Client: How does a helical binder cover a row of β-strands where oily and aromatic side chains lie among polar and charged ones? The target is a YadA-like family protein from Acinetobacter, possibly just one domain of it.

The target sequence is: YTNERVNALNSAFNDYRMETEQRFHKVDERFNRQGAMTAAMMNMSSSAASVKGQNRVGVGAGFQGQEQAVSIGYQRIINDNTSLTIGGAFTKEESSGGVGVGFGW

The starting minibinder, of 89 residues, is: DNNAVKEFKDLLNDPDIAKDVKLLKIASKNGDTKGMVLALQKVKKKFLKKGSPLGIRVAKTIKKIIKAIKKAAKEDGDEDFDKEVPDDD

Predicted structure:
């Protein structure tokens, strides 16, 4: 009887432990996807800023851990000292977006 | 396993989508803002038609890009831009 109660408690504890570890792995994957999207958006913005033209479309890719993301964006040169950028980054499960304005002098 | 880059590359290399991307590049090189919006509208529709979760997310950003280009054209004094390039929603 005592051994049966201890075995049942150990089994329940091990099930809880395994479920908790799976939750932590999913959280780690989500963090890596966020990092990948950030990297993709930075590369998209950098690429659009490096080409000529008043209206520019950029594409970027990002990687963190085993996760990947892509980004597409649009940059407009309003004048020699002002720019506007809008874009989004994406994984298979999430999206992120942003806007930016640049000033020079 | 998580191959968003390959999926996006495959979408861009789809012959129907690649044709419209070429039109976008030509319009951009020529400063043809109306042509850019028309090409972006076609790319957006084709991403939505493919129906992948990634493509749908990209299409939503393309919609925002189209709105930004139209807004910029109106600020440059082309008040009739929307009449010549109507929304495809």
């Amino acid at each position: 009887y005592t051994n049966e109660r201890v075995n049942a408690l150990n089994s329940a504890f091990n099930d809880y432990r395994m479920e908790t570890e799976q939750r932590f792995h999913k959280v780690d994957e989500r963090f890596n996807r966020q990092g990948a999207m950030t990297a993709a958006m930075m590369n998209m913005s950098s690429s659009a800023a490096s080409v000529k033209g008043q209206n520019r479309v950029g594409v970027g890719a990002g990687f963190q851990g085993q996760e990947q993301a892509v980004s597409i964006g649009y940059q407009r040169i309003i004048n020699d000292n002002t720019s506007l950028t809008i874009g989004g980054a994406f994984t298979k499960e999430e999206s992120s977006g942003g806007v930016g304005v640049g000033f020079g002098w | 396993d998580n191959n968003a880059v390959k999926e996006f590359k495959d979408l861009l290399n789809d012959p129907d989508i690649a044709k419209d991307v070429k039109l976008l590049k030509i319009a951009s090189k020529n400063g043809d803002t109306k042509g850019m919006v028309l090409a972006l509208q076609k790319v957006k529709k084709k991403f939505l038609k493919k129906g992948s979760p990634l493509g749908i997310r990209v299409a939503k950003t393309i919609k925002k890009i189209i709105k930004a280009i139209k807004k910029a054209a109106k600020e440059d004094g082309d008040e009739d831009f929307d009449k010549e390039v109507p929304d495809d929603d």

Consultant: It has to bury nonpolar surface while leaving polar groups with partners or access to water. All structures and outcomes here are computed, with no experiment behind them. In the starting model, Val5 and Phe8 of binder helix 1 lie around target Val70, while helix 4 runs across target Phe90, Ile72, Tyr74 and Arg76. Each candidate is compared with the baseline, meaning the best design up to that point.

Client: What happens with binder Asp76 to Arg?

Consultant: Predicted binding is reduced. Asp76, on helix 4, forms a salt bridge with the target's Arg76, and the candidate has no reliable docked arrangement. Reversing the charge probably turns an attraction into a repulsion. Aspartate stays.

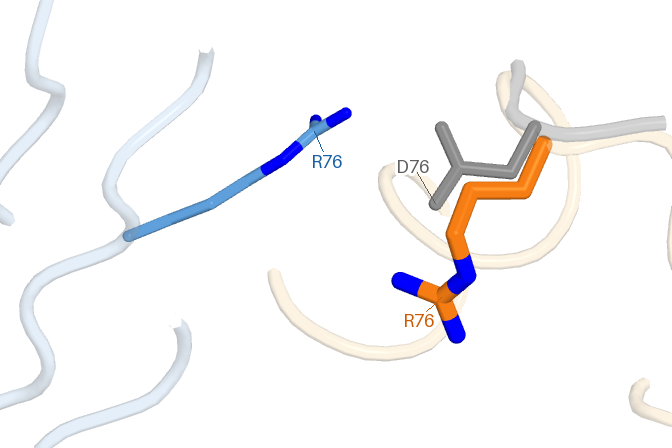
Binder Asp76 to Arg beside target Arg76, with the old side chain in gray, the new one in orange and the target in blue. Here and below, any dashes link polar atoms that lie close in one sampled model; the text follows the consensus of the predictions, so the two can differ.

Client: And binder Ala72 to Asp?

Consultant: It comes out behind in the prediction. Ala72, one helical turn earlier, rests against target Arg76, and with aspartate the binder's placement becomes uncertain. An acid near an arginine sounds attractive, but this spot may lack the room or the water that a carboxylate needs.

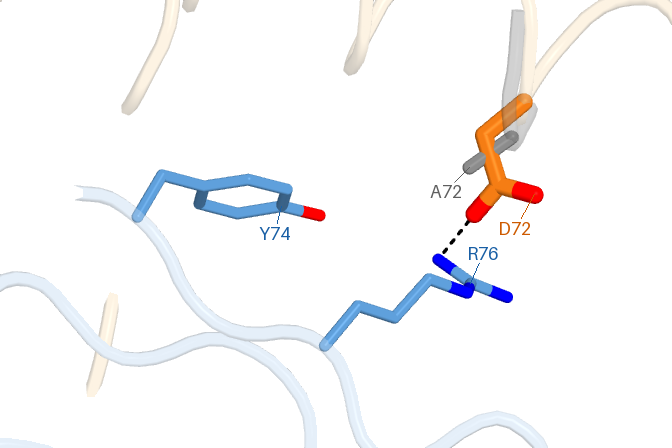
Binder Ala72 to Asp, with target Tyr74 and Arg76.

Client: How does binder Val5 to Arg fare?

Consultant: The mutation is predicted to be deleterious. Val5 nestles among target Phe63, Gln68 and Val70, and its backbone hydrogen-bonds to Gln68. The arginine candidate yields no trustworthy complex, plausibly because a long, charged side chain fits poorly in that largely nonpolar patch.

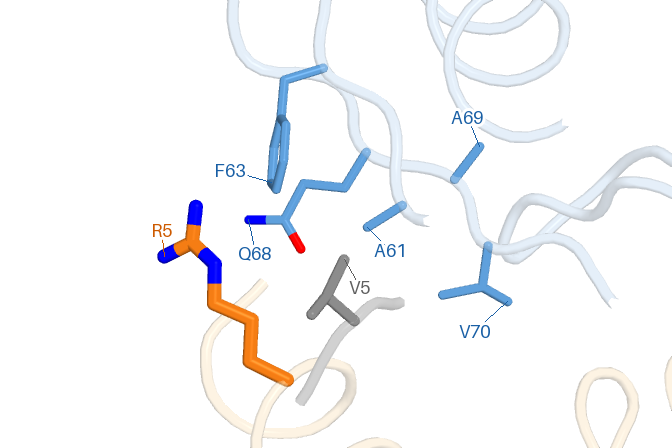
Binder Val5 to Arg, laid onto the earlier design's pose, with target Phe63, Gln68 and Val70.

Client: What about binder Ala4 to Val?

Consultant: Predicted binding is improved, and this becomes the baseline. On helix 1, alanine touches only target Gln68, whereas valine also reaches Ala69 and Thr91, so its branches seem to fill spare space. Elsewhere, binder Thr33 gains a hydrogen bond to target Asn55, and binder Arg57 trades its contacts with target Glu93 for bonds to the backbone of Thr91 and Glu94. Binder Thr61 comes away from target Phe90.

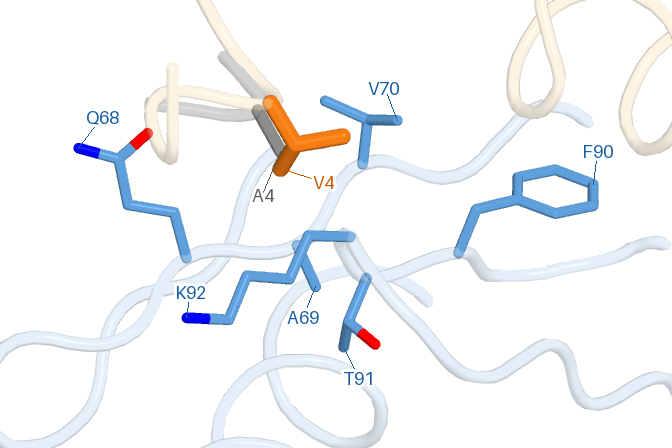
Binder Ala4 to Val, with target Gln68, Ala69 and Thr91.

Client: What does binder Leu54 to Ala do?

Consultant: Predicted affinity is much lower. Leu54, on helix 4, lies against the ring of target Phe90, and without it the binder cannot be placed with confidence. A lone methyl group is probably too short to cover that aromatic surface.

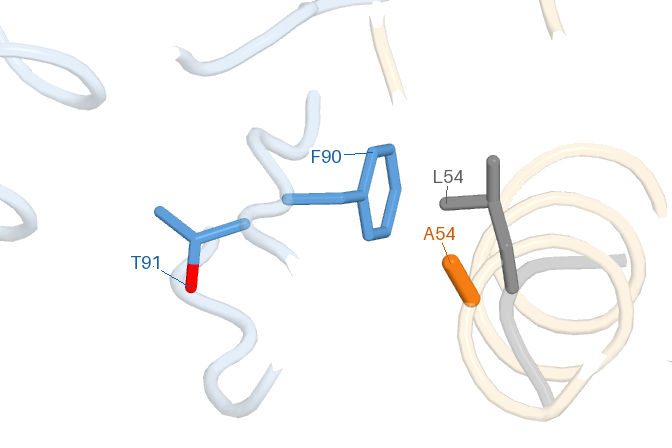
Binder Leu54 to Ala, with target Phe90 and Thr91.

Client: And binder Val4 to Gln?

Consultant: That candidate falls far behind in the prediction. Valine's fit against target Gln68, Ala69 and Thr91 gives way to an unreliable complex. Taken with alanine, this suggests that extra size helps here when it is compact and nonpolar, while a longer chain ending in an amide is hard to accommodate. Val4 remains.

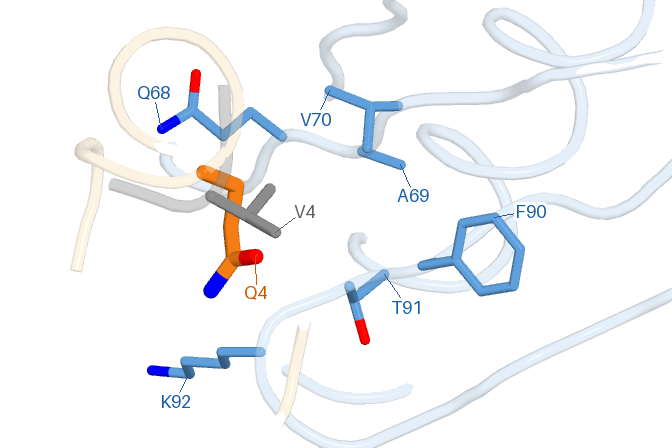
Binder Val4 to Gln, with target Gln68, Ala69 and Thr91.

Client: Where does binder Met36 to Tyr land?

Consultant: It is inferior by the score. Met36, on helix 3, leans on target Asn55. Tyrosine keeps that contact and adds target Tyr74, but binder Ala68 loses its own contact with Tyr74. The rigid ring may be competing with helix 4 for the same surface, so an added contact need not be a net gain.

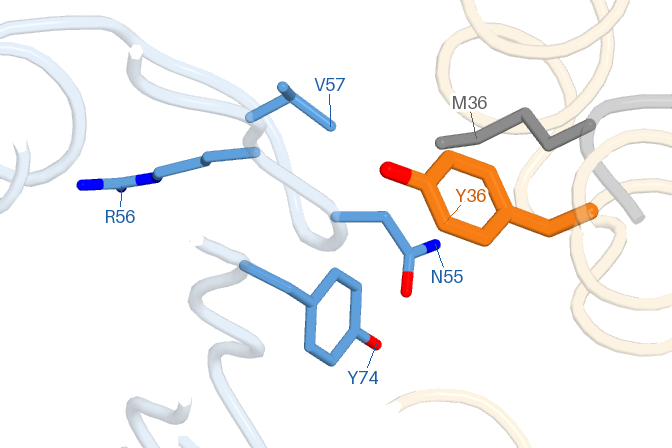
Binder Met36 to Tyr, with target Asn55 and Tyr74.

Client: How about binder Asp1 to Ser?

Consultant: It comes out ahead in the prediction and is carried forward. Aspartate, in the loop at the binder's N-terminus, has no stable partner on the target, while Ser1 hydrogen-bonds to target Glu67. Removing a negative charge near that glutamate is a plausible benefit. Binder Ser28 also gains a hydrogen bond to the backbone of target Asn55, so the effect may not be wholly local.

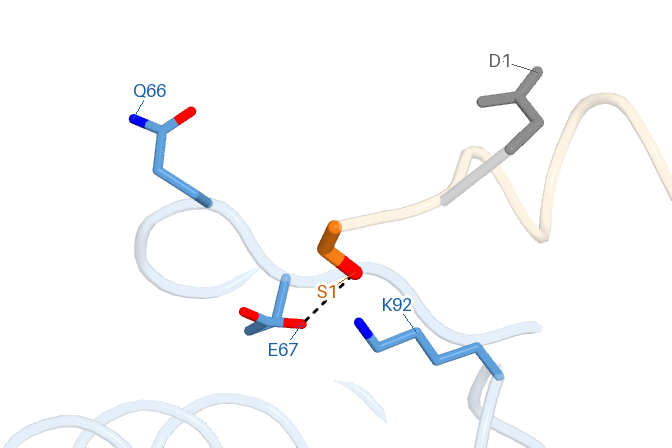
Binder Asp1 to Ser, with the old binder laid onto the new pose, near target Gln66, Glu67 and Lys92.

Client: What follows from binder Ser28 to Gln?

Consultant: Predicted affinity is higher, and Gln28 joins the baseline. This helix 2 position switches its hydrogen bond from the backbone of target Asn55 to that of Lys52. Two contacts seen at the start also return: binder Phe8 with target Val59, and binder Ile65 with target Ile86. The longer neutral side chain may reach the backbone while letting the helices seat more comfortably.

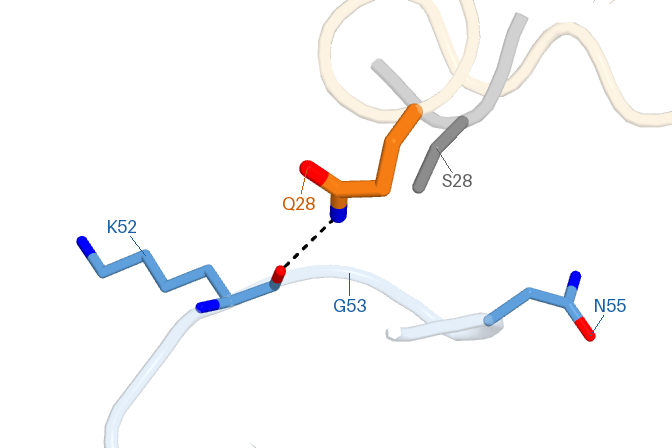
Binder Ser28 to Gln, with target Lys52, Gly53 and Asn55.

Client: And binder Glu75 to Asp?

Consultant: Predicted binding is essentially unchanged. Neither acid holds a lasting target contact from this helix 4 position in the comparison, and the charge is conserved. The baseline keeps glutamate.

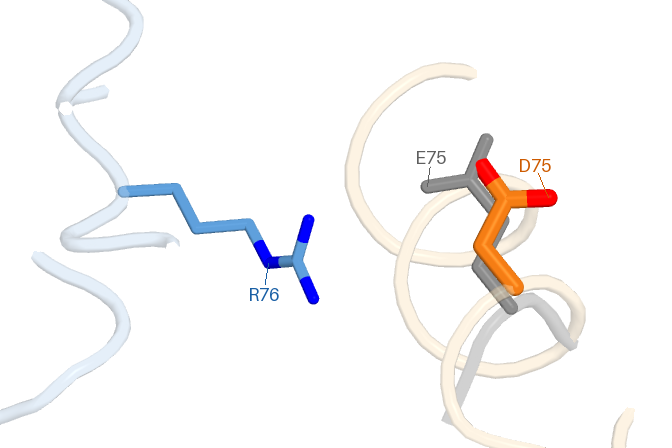
Binder Glu75 to Asp, with target Arg76.

Client: How does binder Arg57 to Met compare?

Consultant: It is predicted to be strongly deleterious. From helix 4, Arg57 lies against target Phe90 and hydrogen-bonds to Ser95 and to the backbone of Thr91, Lys92 and Glu94. Methionine touches Phe90 and Ser95, and binder Thr61 regains Phe90, but those hydrogen bonds vanish. Methionine can apparently imitate arginine's hydrocarbon stem, yet offers nothing like the guanidinium tip that engages the target loop.

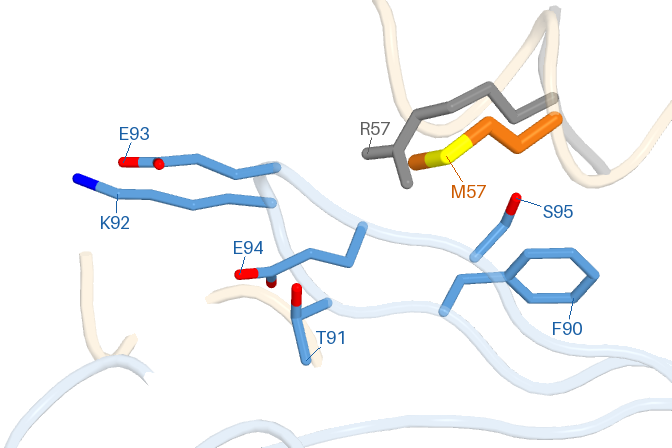
Binder Arg57 to Met, with target Phe90 through Ser95.

Client: What about binder Glu79 to Pro?

Consultant: The mutation is predicted to be neutral and is not adopted. This position lies in the loop after helix 4, and neither residue engages the target consistently. The loop presumably tolerates proline's restricted backbone.

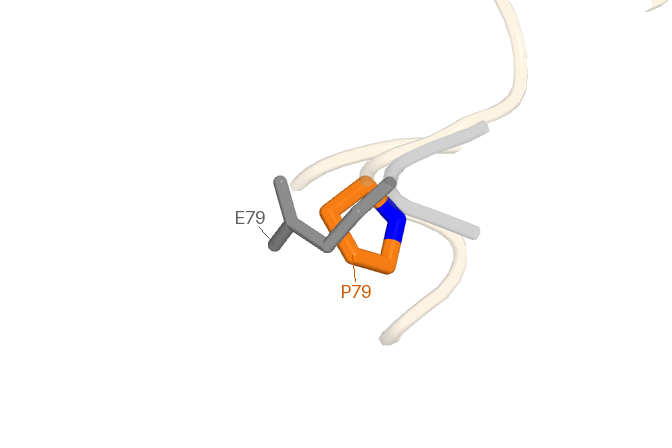
Binder Glu79 to Pro, with no target residue near enough to be drawn.

Client: What happens with binder Gln28 to Lys?

Consultant: Predicted affinity is lower, so glutamine stays. Its hydrogen bond to the backbone of target Lys52 is lost, and lysine merely grazes Lys52 and Asn55. Binder Phe8 shifts from target Val59 to Ile72, and binder Ile65 leaves target Ile86. Length alone seems insufficient here, and a positive charge beside the target's lysine may be unwelcome.

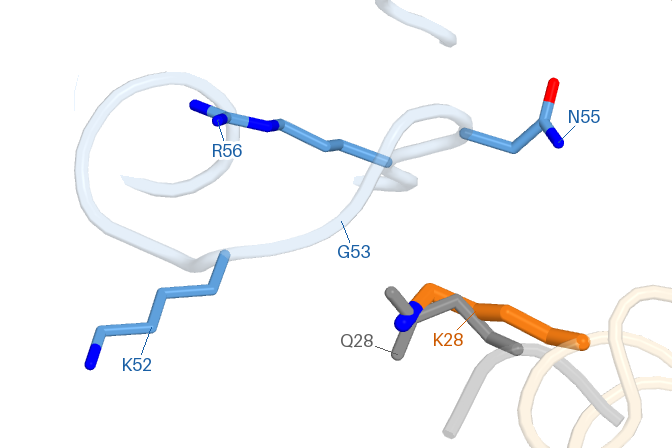
Binder Gln28 to Lys, with target Lys52, Asn55 and Arg56.

Client: And binder Asn2 to Glu?

Consultant: The two are about level by the score. In this baseline, Asn2 in the N-terminal loop only brushes target Gln68 and Lys92, and glutamate only brushes Lys92. No salt bridge appears despite the opposite charges, and asparagine is retained.

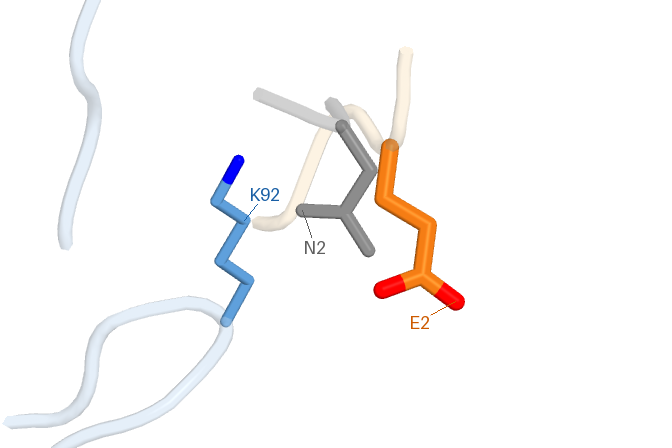
Binder Asn2 to Glu, with target Lys92.

Client: Where does binder Lys45 to Arg land?

Consultant: Predicted affinity is much the same, and the baseline keeps lysine. Neither side chain maintains contact with the target from this helix 3 position, so exchanging one positive residue for another probably leaves the interface undisturbed.

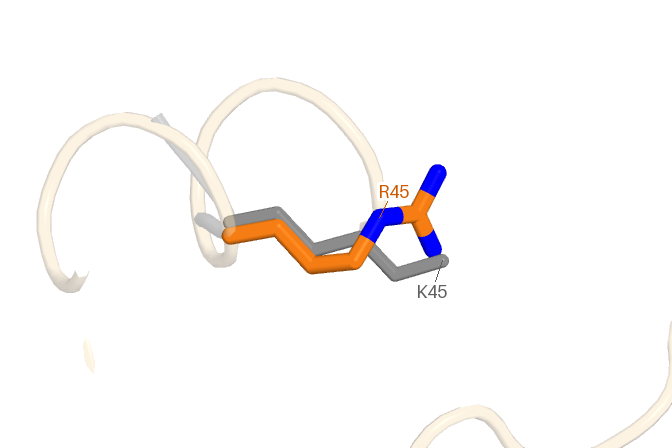
Binder Lys45 to Arg, with no target residue close enough to appear.

Client: How does binder Val21 to Trp fare?

Consultant: It is predicted to be beneficial and becomes the baseline. Valine on helix 2 makes no sustained contact with the target, whereas tryptophan settles onto target Val59 and Ile72. Binder Ile62 now meets Ile72 too. The large indole ring probably spans a gap that valine cannot, extending the buried nonpolar surface.

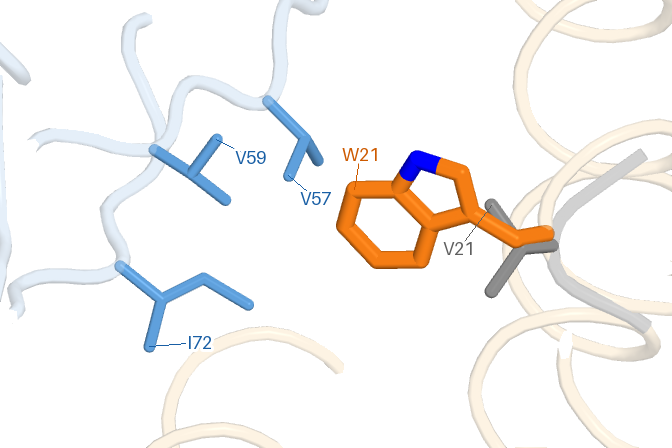
Binder Val21 to Trp, with target Val57, Val59 and Ile72.

Client: What does binder Pro53 to Ser do?

Consultant: It leaves predicted binding about the same. Pro53, on helix 4, has no regular target partner, and serine makes only glancing contact with target Lys92, seemingly too little to matter. Proline stays.

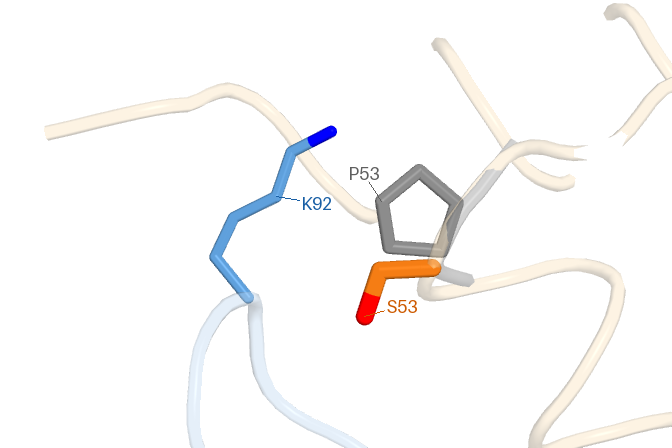
Binder Pro53 to Ser, with target Lys92.

Client: Which design ranks highest overall?

Consultant: The one combining Asp1 to Ser, Ala4 to Val, Val21 to Trp and Ser28 to Gln. It is far superior to the start by the score, and its interface is predicted with confidence.

Its sequence is: SNNVVKEFKDLLNDPDIAKDWKLLKIAQKNGDTKGMVLALQKVKKKFLKKGSPLGIRVAKTIKKIIKAIKKAAKEDGDEDFDKEVPDDD

Some polar contacts differ in this model. Binder Gln28 rests on target Arg56 and bonds to the backbone of Val57, binder Asn2 takes over from Ser1 at target Glu67, and binder Glu75 joins Asp76 in pairing with target Arg76. The exact partners at these edges therefore deserve caution.

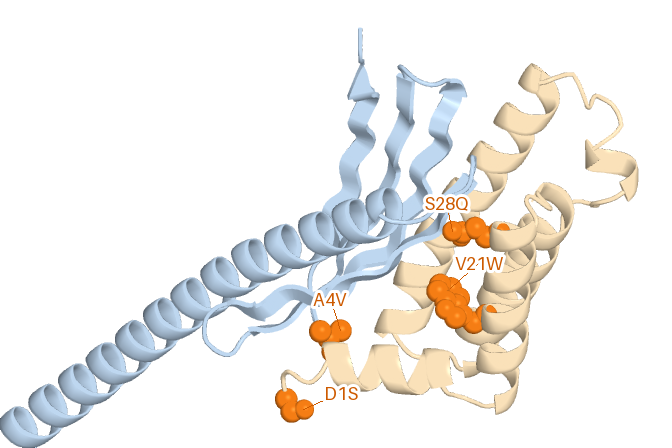
The whole final complex, with the target in pale blue, the binder in pale orange and side chains that differ from the start as orange spheres.

Client: So what does this target want from a binder?

Consultant: The predictions favor nonpolar cover for the strands, sized to each spot. That means compact valines at binder positions 4 and 5, a large aromatic at 21 over target Val59 and Ile72, leucine at 54 against target Phe90, and a small alanine at 72. Binder Phe8 and Ile65 add to this surface in the models, though no candidate varies them.

Around that core, they favor arginine at binder position 57 to hydrogen-bond to the target loop, aspartate at 76 opposite the target's arginine, neutral glutamine at 28, and serine over aspartate at 1. They argue against charge at 5 or 72, a positive residue at 28 or 76, and tyrosine at 36. The largest predicted penalties come from shortening Leu54, placing glutamine at 4, and removing the hydrogen-bonding tip of Arg57.